# Antibody variants against a bacterial response regulator sirA-like protein

Target, a bacterial response regulator sirA-like protein: MKGNSNATVHKLDLSGVACPINYVKAKLKLDEINGGEYLEIILDDGQPIKNVPLSLEQDGHKVTEKVKFGLRQWKITVKKGTCC

Starting antibody Fv, numbered sequentially along each chain: VH: QVQLQQSDAELVKPGASVKISCKASGYLFLINNMHWVKQKPEQGLEWIGYIYAISDEIKYNEKFKGKATLTADKSSSTAYMQLNSLTSEDSAVYFCKMMSPSYWGQGTTLTVSS VL: DIVMTQSQKFMSTSLGNRVSVTCKASQNVEDYVAWFQQKPGQSPKTLIYSASKRSSGVPDRFTGSGSGTDFTLTINNVQSEDLAEYFCQQIYSMPLTFGGGTKLEIK

The predicted pose of the binder on its target:
Amino acid sequence: MKGNSNATVHKLDLSGVACPINYVKAKLKLDEINGGEYLEIILDDGQPIKNVPLSLEQDGHKVTEKVKFGLRQWKITVKKGTCC
Amino acid sequence: QVQLQQSDAELVKPGASVKISCKASGYLFLINNMHWVKQKPEQGLEWIGYIYAISDEIKYNEKFKGKATLTADKSSSTAYMQLNSLTSEDSAVYFCKMMSPSYWGQGTTLTVSS
Amino acid sequence: DIVMTQSQKFMSTSLGNRVSVTCKASQNVEDYVAWFQQKPGQSPKTLIYSASKRSSGVPDRFTGSGSGTDFTLTINNVQSEDLAEYFCQQIYSMPLTFGGGTKLEIK
């Protein structure tokens, strides 16, 4: 089957951005993209990786991947929800 | 202490209009869809719609188009729902609701009585 | 519109028992289901989001399960303060819709 399943992947680097501003920036970036598209986000270890994925899932998005990135950072992949 | 503070109960006559308010915190107000929900006794909950203050995006349940008008005042972090052409079927408790964090207002009771 | 059906309008149980409240969606809603508790004269309180994740401050005895069309809220070790009405809601697509509610009585 052909690439009608290719989803656009956007990127957002939130290194050094503290809560809650990192969450606000992630949410605003997700507002700019279409449902079903993906956003890769770089987050600091600690409060950011604990809280941002949780808040985005409460918003109706899906965290499909969470991997360690460098020494003190994480990369998460978020699928934008289709509603509300 | 309530995270979403709604306006007081209303007693109104048929045909009138009413405007219900819901006050939130500043940044939470801007980045959340503010939903409105109707609850009639013994009839459960109905979703009315939402307003997203930062973009002024508004979505309505088709059932409530023409009945409800959603607005927001960013400077006061307050969402409003106006209900028009009131009938006894509009008598209910109305809630505002935020999804993240998940907060419900305390409810505003509307009584439409001749 | 997606219809959310709670087939039991009333349920009765005793303190310490386990009770399960069910909710069926008329079509696949994945895990986009929330559960709410409403005590008499109060606003609803969110218990569960994403079908199985507890909201902040919700006791461990509340658990959610299911995906697709069949969802269950389970209350273990029922306490007297659990006397309430319980609603499911889908947030998969607009219009957002609620189940009809299940009133839990403690005998």

All structures and outcomes here are computed predictions, untested by experiment.

## CDR-H3 and nearby loops

Q: What does changing heavy-chain Met99 to Lys do?

A: Predicted binding is improved, and this variant becomes the running best. Met only grazes target Gln58, whereas Lys hydrogen-bonds to the backbone of target Asp59 and rests against Cys84. Its amine probably supplies a polar anchor that Met cannot.

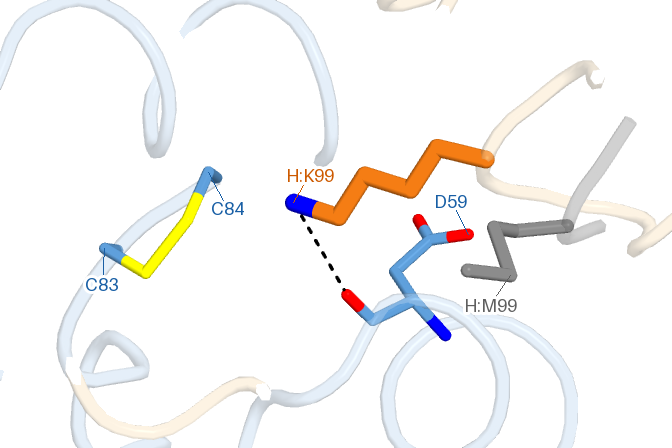
Heavy-chain Met99 to Lys near target Asp59, Cys83 and Cys84, with the old side chain gray, the new orange and target residues blue. Throughout, dashed lines are the polar contacts of just the one model drawn; a bond that most other predictions lack is treated as absent in the text.

Q: How does heavy-chain Tyr50 to Phe fare with light-chain Tyr32 to Gln?

A: The pair is expected to reduce affinity. Phe keeps the contact with target Cys84. Tyr32 brushes target Gly60, Lys62, Gly81 and Thr82, but Gln reaches only Lys62. Either the missing hydroxyl at 50 or the missing ring at 32 could be responsible.

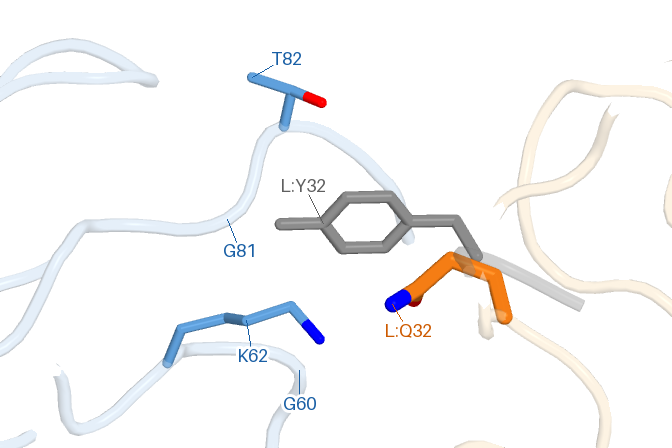
Light-chain Tyr32 to Gln near target Gly60, Lys62, Gly81 and Thr82.

Q: What about heavy-chain Leu28 to Ala, Lys99 to Met and Ser100 to Ala?

A: Predicted binding is greatly reduced. Position 28 has no stable contact either way. Met99 and Ala100 both give up hydrogen bonds to target Asp59, plausibly leaving this acidic residue short of partners.

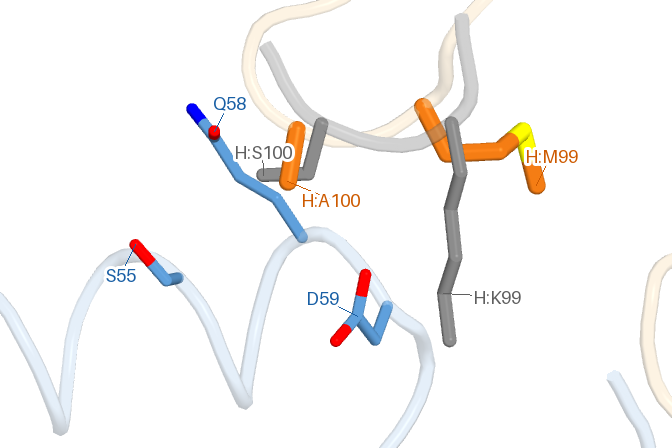
Heavy-chain Ser100 to Ala and Lys99 to Met near target Ser55, Gln58 and Asp59.

Q: What follows from heavy-chain Ser100 to Lys with light-chain Leu96 to Met?

A: This variant is expected to enhance affinity greatly and becomes the running best. Where Ser hydrogen-bonds to target Asp59, Lys forms a salt bridge with it, hydrogen-bonds to Tyr23 and lies along Ser55 and Gln58. Light-chain Met96 touches target Cys83 as well as Cys84. Both replacements may contribute.

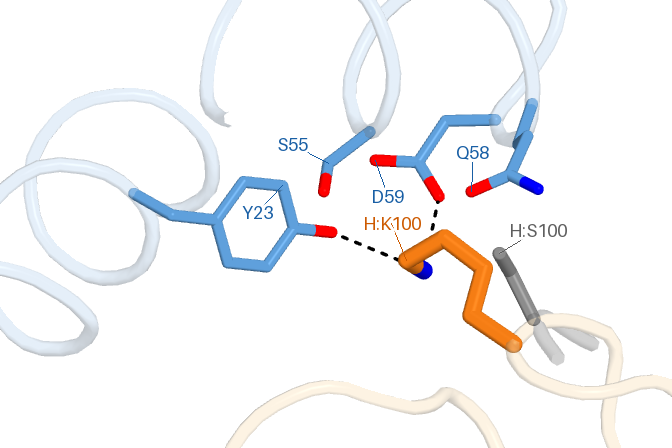
Heavy-chain Ser100 to Lys near target Tyr23, Ser55, Gln58 and Asp59.

## CDR-H2, CDR-H3 and CDR-L3

Q: How do heavy-chain Tyr50 to Ser and Tyr52 to Trp fare together?

A: Predicted binding is reduced. Trp adds target Val24 to the Lys27 and Leu28 contacts that Tyr52 makes, but the short Ser loses hold of Cys84. The broader ring apparently does not compensate.

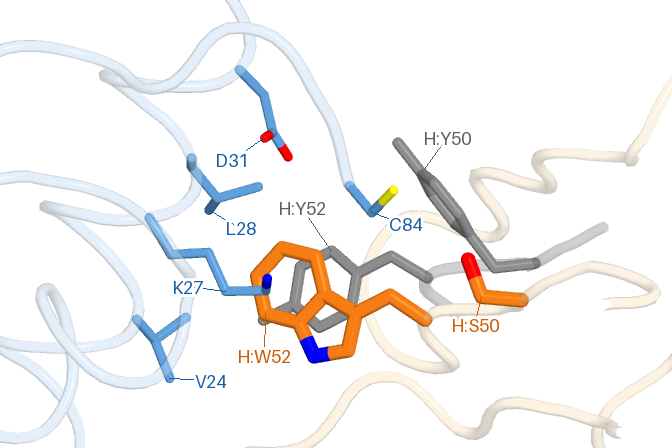
Heavy-chain Tyr52 to Trp and Tyr50 to Ser near target Val24, Lys27, Leu28, Asp31 and Cys84.

Q: What comes of heavy-chain Ser102 to Ala with light-chain Ile91 to Gln and Tyr92 to Phe?

A: Predicted binding is improved, making this the running best. Position 102 makes no lasting contact, Gln91 skims target Thr82 as well as Cys83, and Phe92 retains Tyr's packing and backbone hydrogen bond with Thr82. These small differences do not explain the gain.

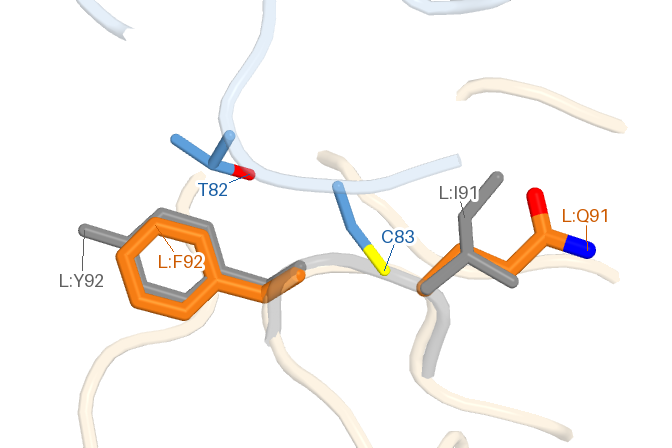
Light-chain Tyr92 to Phe and Ile91 to Gln near target Thr82 and Cys83.

Q: What happens with heavy-chain Tyr50 to Asn alone?

A: It is expected to reduce affinity sharply. Asn hardly reaches target Cys84, and CDR-H1 loses contacts with target Tyr23, Val24 and Lys27. Tyr may help seat the neighbouring loop as well as cover the cysteine.

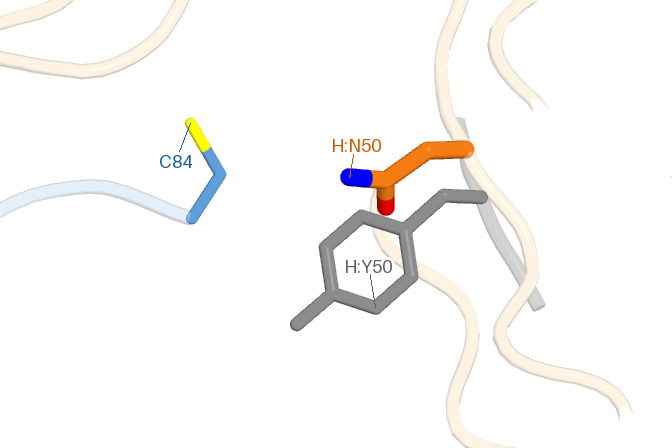
Heavy-chain Tyr50 to Asn near target Cys84.

## The heavy chain along the target helices

Q: What is the effect of heavy-chain Tyr27 to Phe with Lys100 to Thr?

A: Predicted binding is strongly reduced. Phe touches target Val24 in addition to Pro20. Thr hydrogen-bonds to target Asp59 but gives up the salt bridge and the bond to Tyr23, suggesting that charge and reach matter at 100.

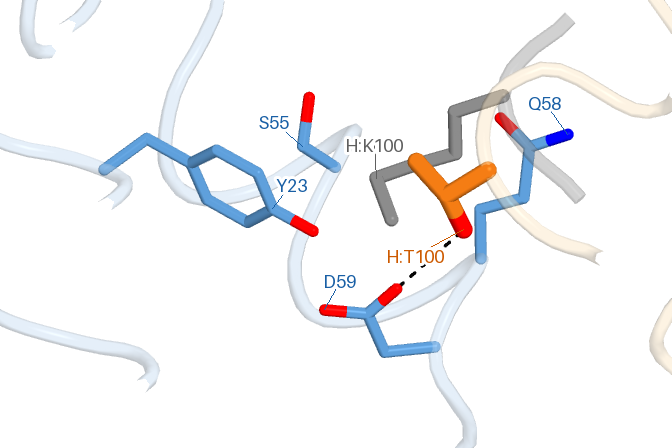
Heavy-chain Lys100 to Thr near target Tyr23, Ser55, Gln58 and Asp59.

Q: What about heavy-chain Tyr50 to Phe, Ser55 to Thr and Glu57 to Tyr?

A: The combination is expected to reduce affinity. Tyr57 removes a like-charge pairing with target Asp31 and hydrogen-bonds to Glu32, while Thr55 remains marginal. However, the antibody shifts: Phe50 leaves target Cys84 for Leu28 and Asp31, and CDR-H1 loses Pro20. That rearrangement may outweigh the local benefit.

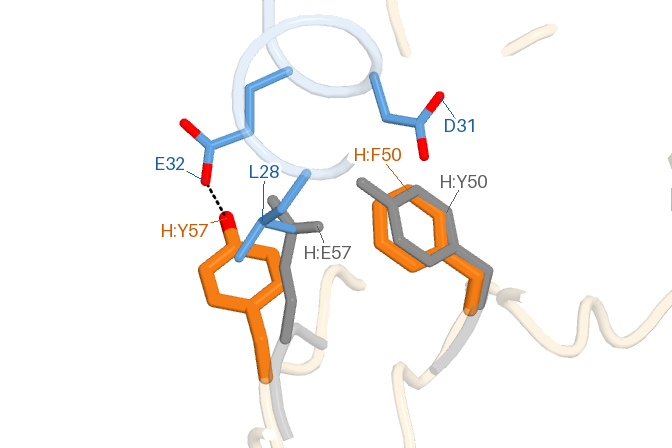
Heavy-chain Glu57 to Tyr and Tyr50 to Phe near target Leu28, Asp31 and Glu32.

## The light-chain loops

Q: How do light-chain Asp31 to Glu and Met94 to Glu fare?

A: Predicted binding is much reduced. Glu31 preserves the salt bridge with target Lys62, and Glu94 touches target Cys83 as well as the Cys84 that Met contacts. An acid may be poorly suited beside these cysteines and the target's terminal carboxylate, though neither replacement is tested alone.

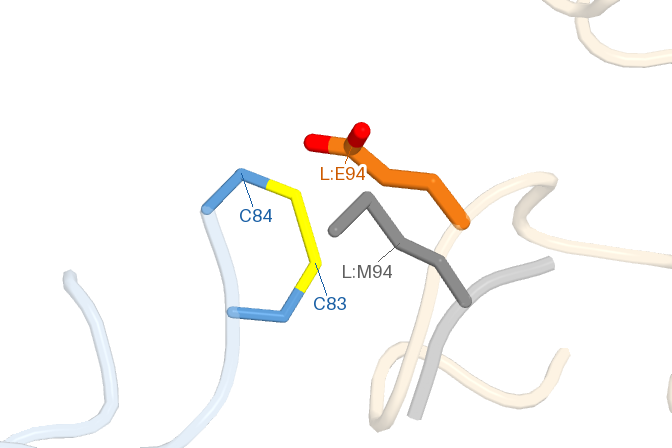
Light-chain Met94 to Glu near target Cys83 and Cys84.

Q: What does light-chain Ser93 to Asp do by itself?

A: It is expected to reduce affinity greatly. Both side chains merely graze target Cys83, so local contacts offer little explanation. Negative charge near the target's end may be unfavorable, and heavy-chain contacts with target Tyr23, Leu28 and Asp31 are also lost.

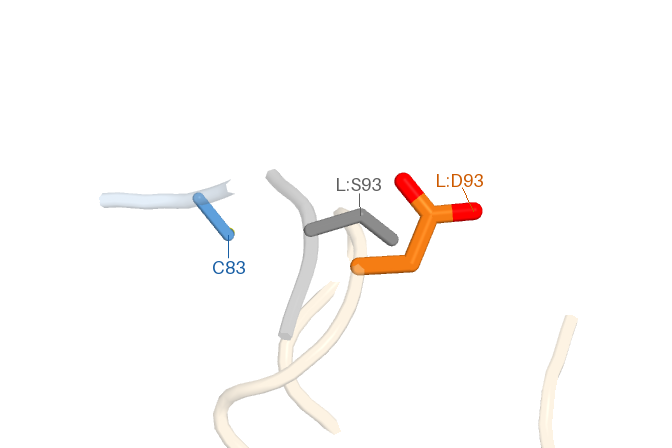
Light-chain Ser93 to Asp near target Cys83.

## CDR-H3 and the surrounding interface

Q: What happens when heavy-chain Lys100 changes to Gln?

A: Predicted binding is sharply reduced. Gln touches target Gln58 and hydrogen-bonds to the Ser55 backbone, but loses Tyr23 and the Asp59 salt bridge. This single replacement suggests that a long polar side chain is insufficient without the positive charge.

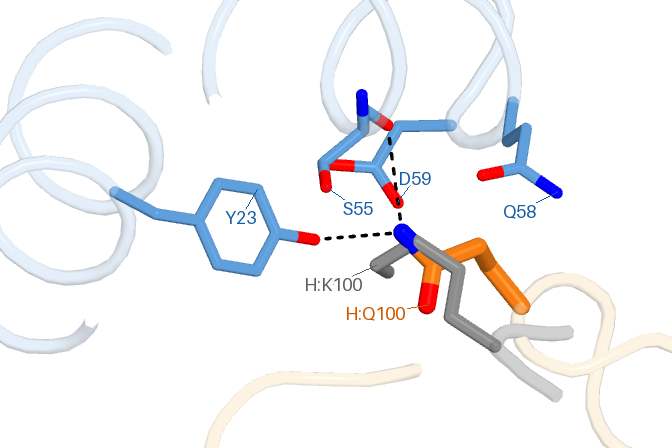
Heavy-chain Lys100 to Gln near target Tyr23, Ser55, Gln58 and Asp59.

Q: What follows from heavy-chain Leu30 to Tyr and Tyr50 to Trp, with light-chain Tyr32 to Glu?

A: Together they are expected to reduce affinity greatly. Tyr30 adds target Ile21 to its Val24 contact, and Trp50 still meets Cys84. Glu32 loses the packing and backbone hydrogen bond that light-chain Tyr32 has with target Gly60, and CDR-L3 lets go of Thr82. The weakened light-chain grip is a plausible cause.

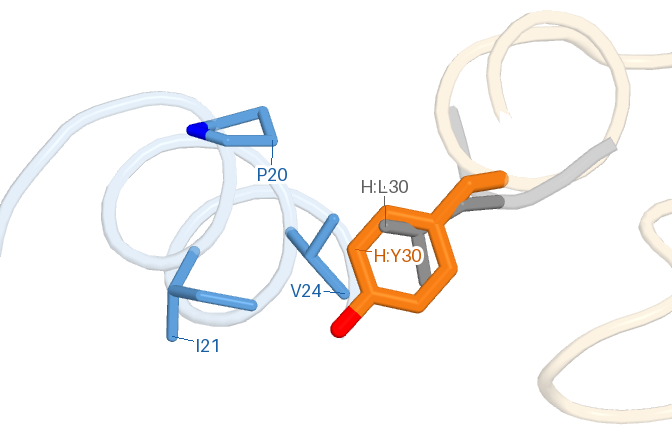
Heavy-chain Leu30 to Tyr near target Pro20, Ile21 and Val24.

Q: How does heavy-chain Lys100 to Pro fare with light-chain Phe92 to Tyr and Met96 to Leu?

A: Predicted binding is strongly reduced. Pro retains only the contact with target Gln58, Leu96 loses Cys83, and Tyr92 holds Thr82 as Phe does. Losing the lysine's charge and reach probably accounts for much of the drop.

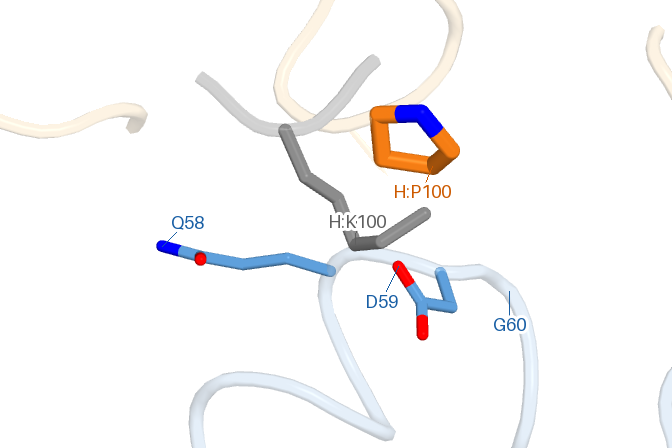
Heavy-chain Lys100 to Pro near target Gln58, Asp59 and Gly60.

Q: What does heavy-chain Lys99 to Ser do?

A: This replacement is expected to reduce affinity. In the running best, Lys99 hydrogen-bonds to the backbone of target Cys84. Ser seems too short to do so and only brushes Gln58.

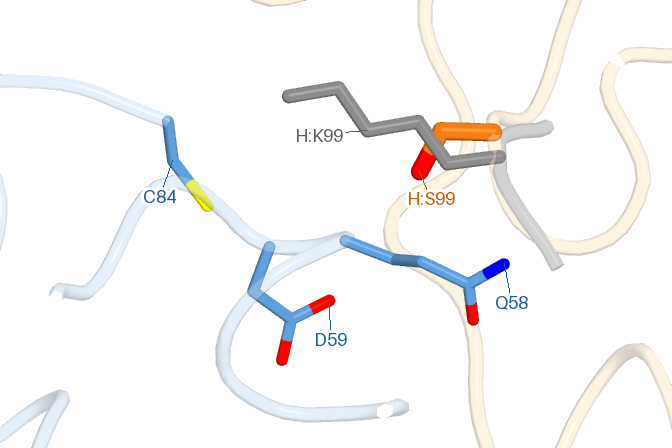
Heavy-chain Lys99 to Ser near target Gln58, Asp59 and Cys84.

Q: What comes of heavy-chain Tyr52 to Ile with Lys99 to Arg?

A: Predicted binding is greatly reduced. Ile keeps target Leu28 but trades Lys27 for Val24. Arg exchanges the Cys84 hydrogen bond for a salt bridge with target Asp31, and the antibody shifts away from Pro20. Positive charge at 99 apparently does not suffice to hold this pair in the earlier position.

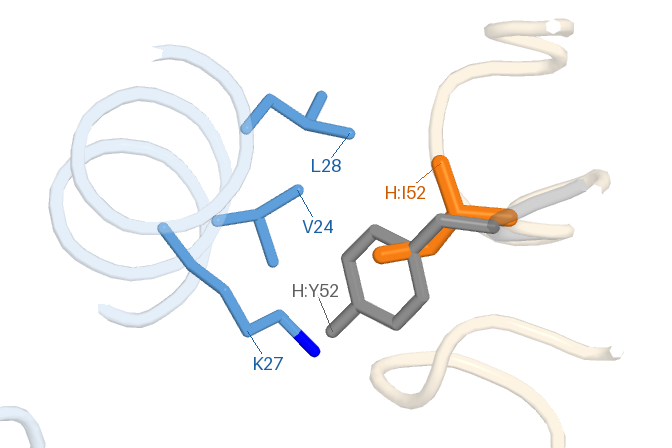
Heavy-chain Tyr52 to Ile near target Val24, Lys27 and Leu28.

## What the target wants from a binder

The overall best carries heavy-chain Met99 to Lys, Ser100 to Lys and Ser102 to Ala, with light-chain Ile91 to Gln, Tyr92 to Phe and Leu96 to Met. Its predicted binding is greatly improved over the start, and its interface is modelled with confidence.

Its sequence: VH: QVQLQQSDAELVKPGASVKISCKASGYLFLINNMHWVKQKPEQGLEWIGYIYAISDEIKYNEKFKGKATLTADKSSSTAYMQLNSLTSEDSAVYFCKMKKPAYWGQGTTLTVSS VL: DIVMTQSQKFMSTSLGNRVSVTCKASQNVEDYVAWFQQKPGQSPKTLIYSASKRSSGVPDRFTGSGSGTDFTLTINNVQSEDLAEYFCQQQFSMPMTFGGGTKLEIK

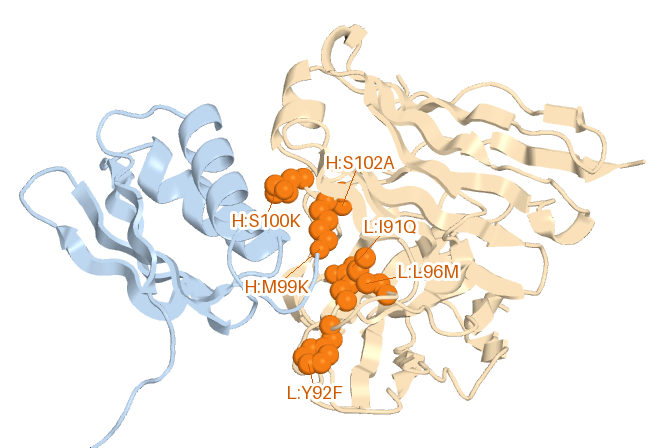
The whole final complex, with the target pale blue, the antibody pale orange and side chains that differ from the start as orange spheres.

The predictions favor two heavy-chain lysines: Lys100 to pair with target Asp59 and reach Tyr23, and Lys99 to hydrogen-bond to the target backbone. Around the target's Thr82, Cys83 and Cys84 tail, they favor aromatic or nonpolar side chains, namely heavy-chain Tyr50 and light-chain Phe92, Met94 and Met96, although only Tyr50 is tested alone.

The favored design also keeps heavy-chain Tyr52 against target Lys27 and Leu28, CDR-H1 along the helix from Pro20 to Lys27, and light-chain Tyr32 on Gly60. Light-chain Asp31 and Lys53 form salt bridges with target Lys62 and Glu57, respectively.

The predictions argue against neutral residues at heavy-chain 99 or 100, small polar residues at heavy-chain 50, and an acid at light-chain 93 or probably 94. New contacts that come with a shift of the whole antibody are also disfavored.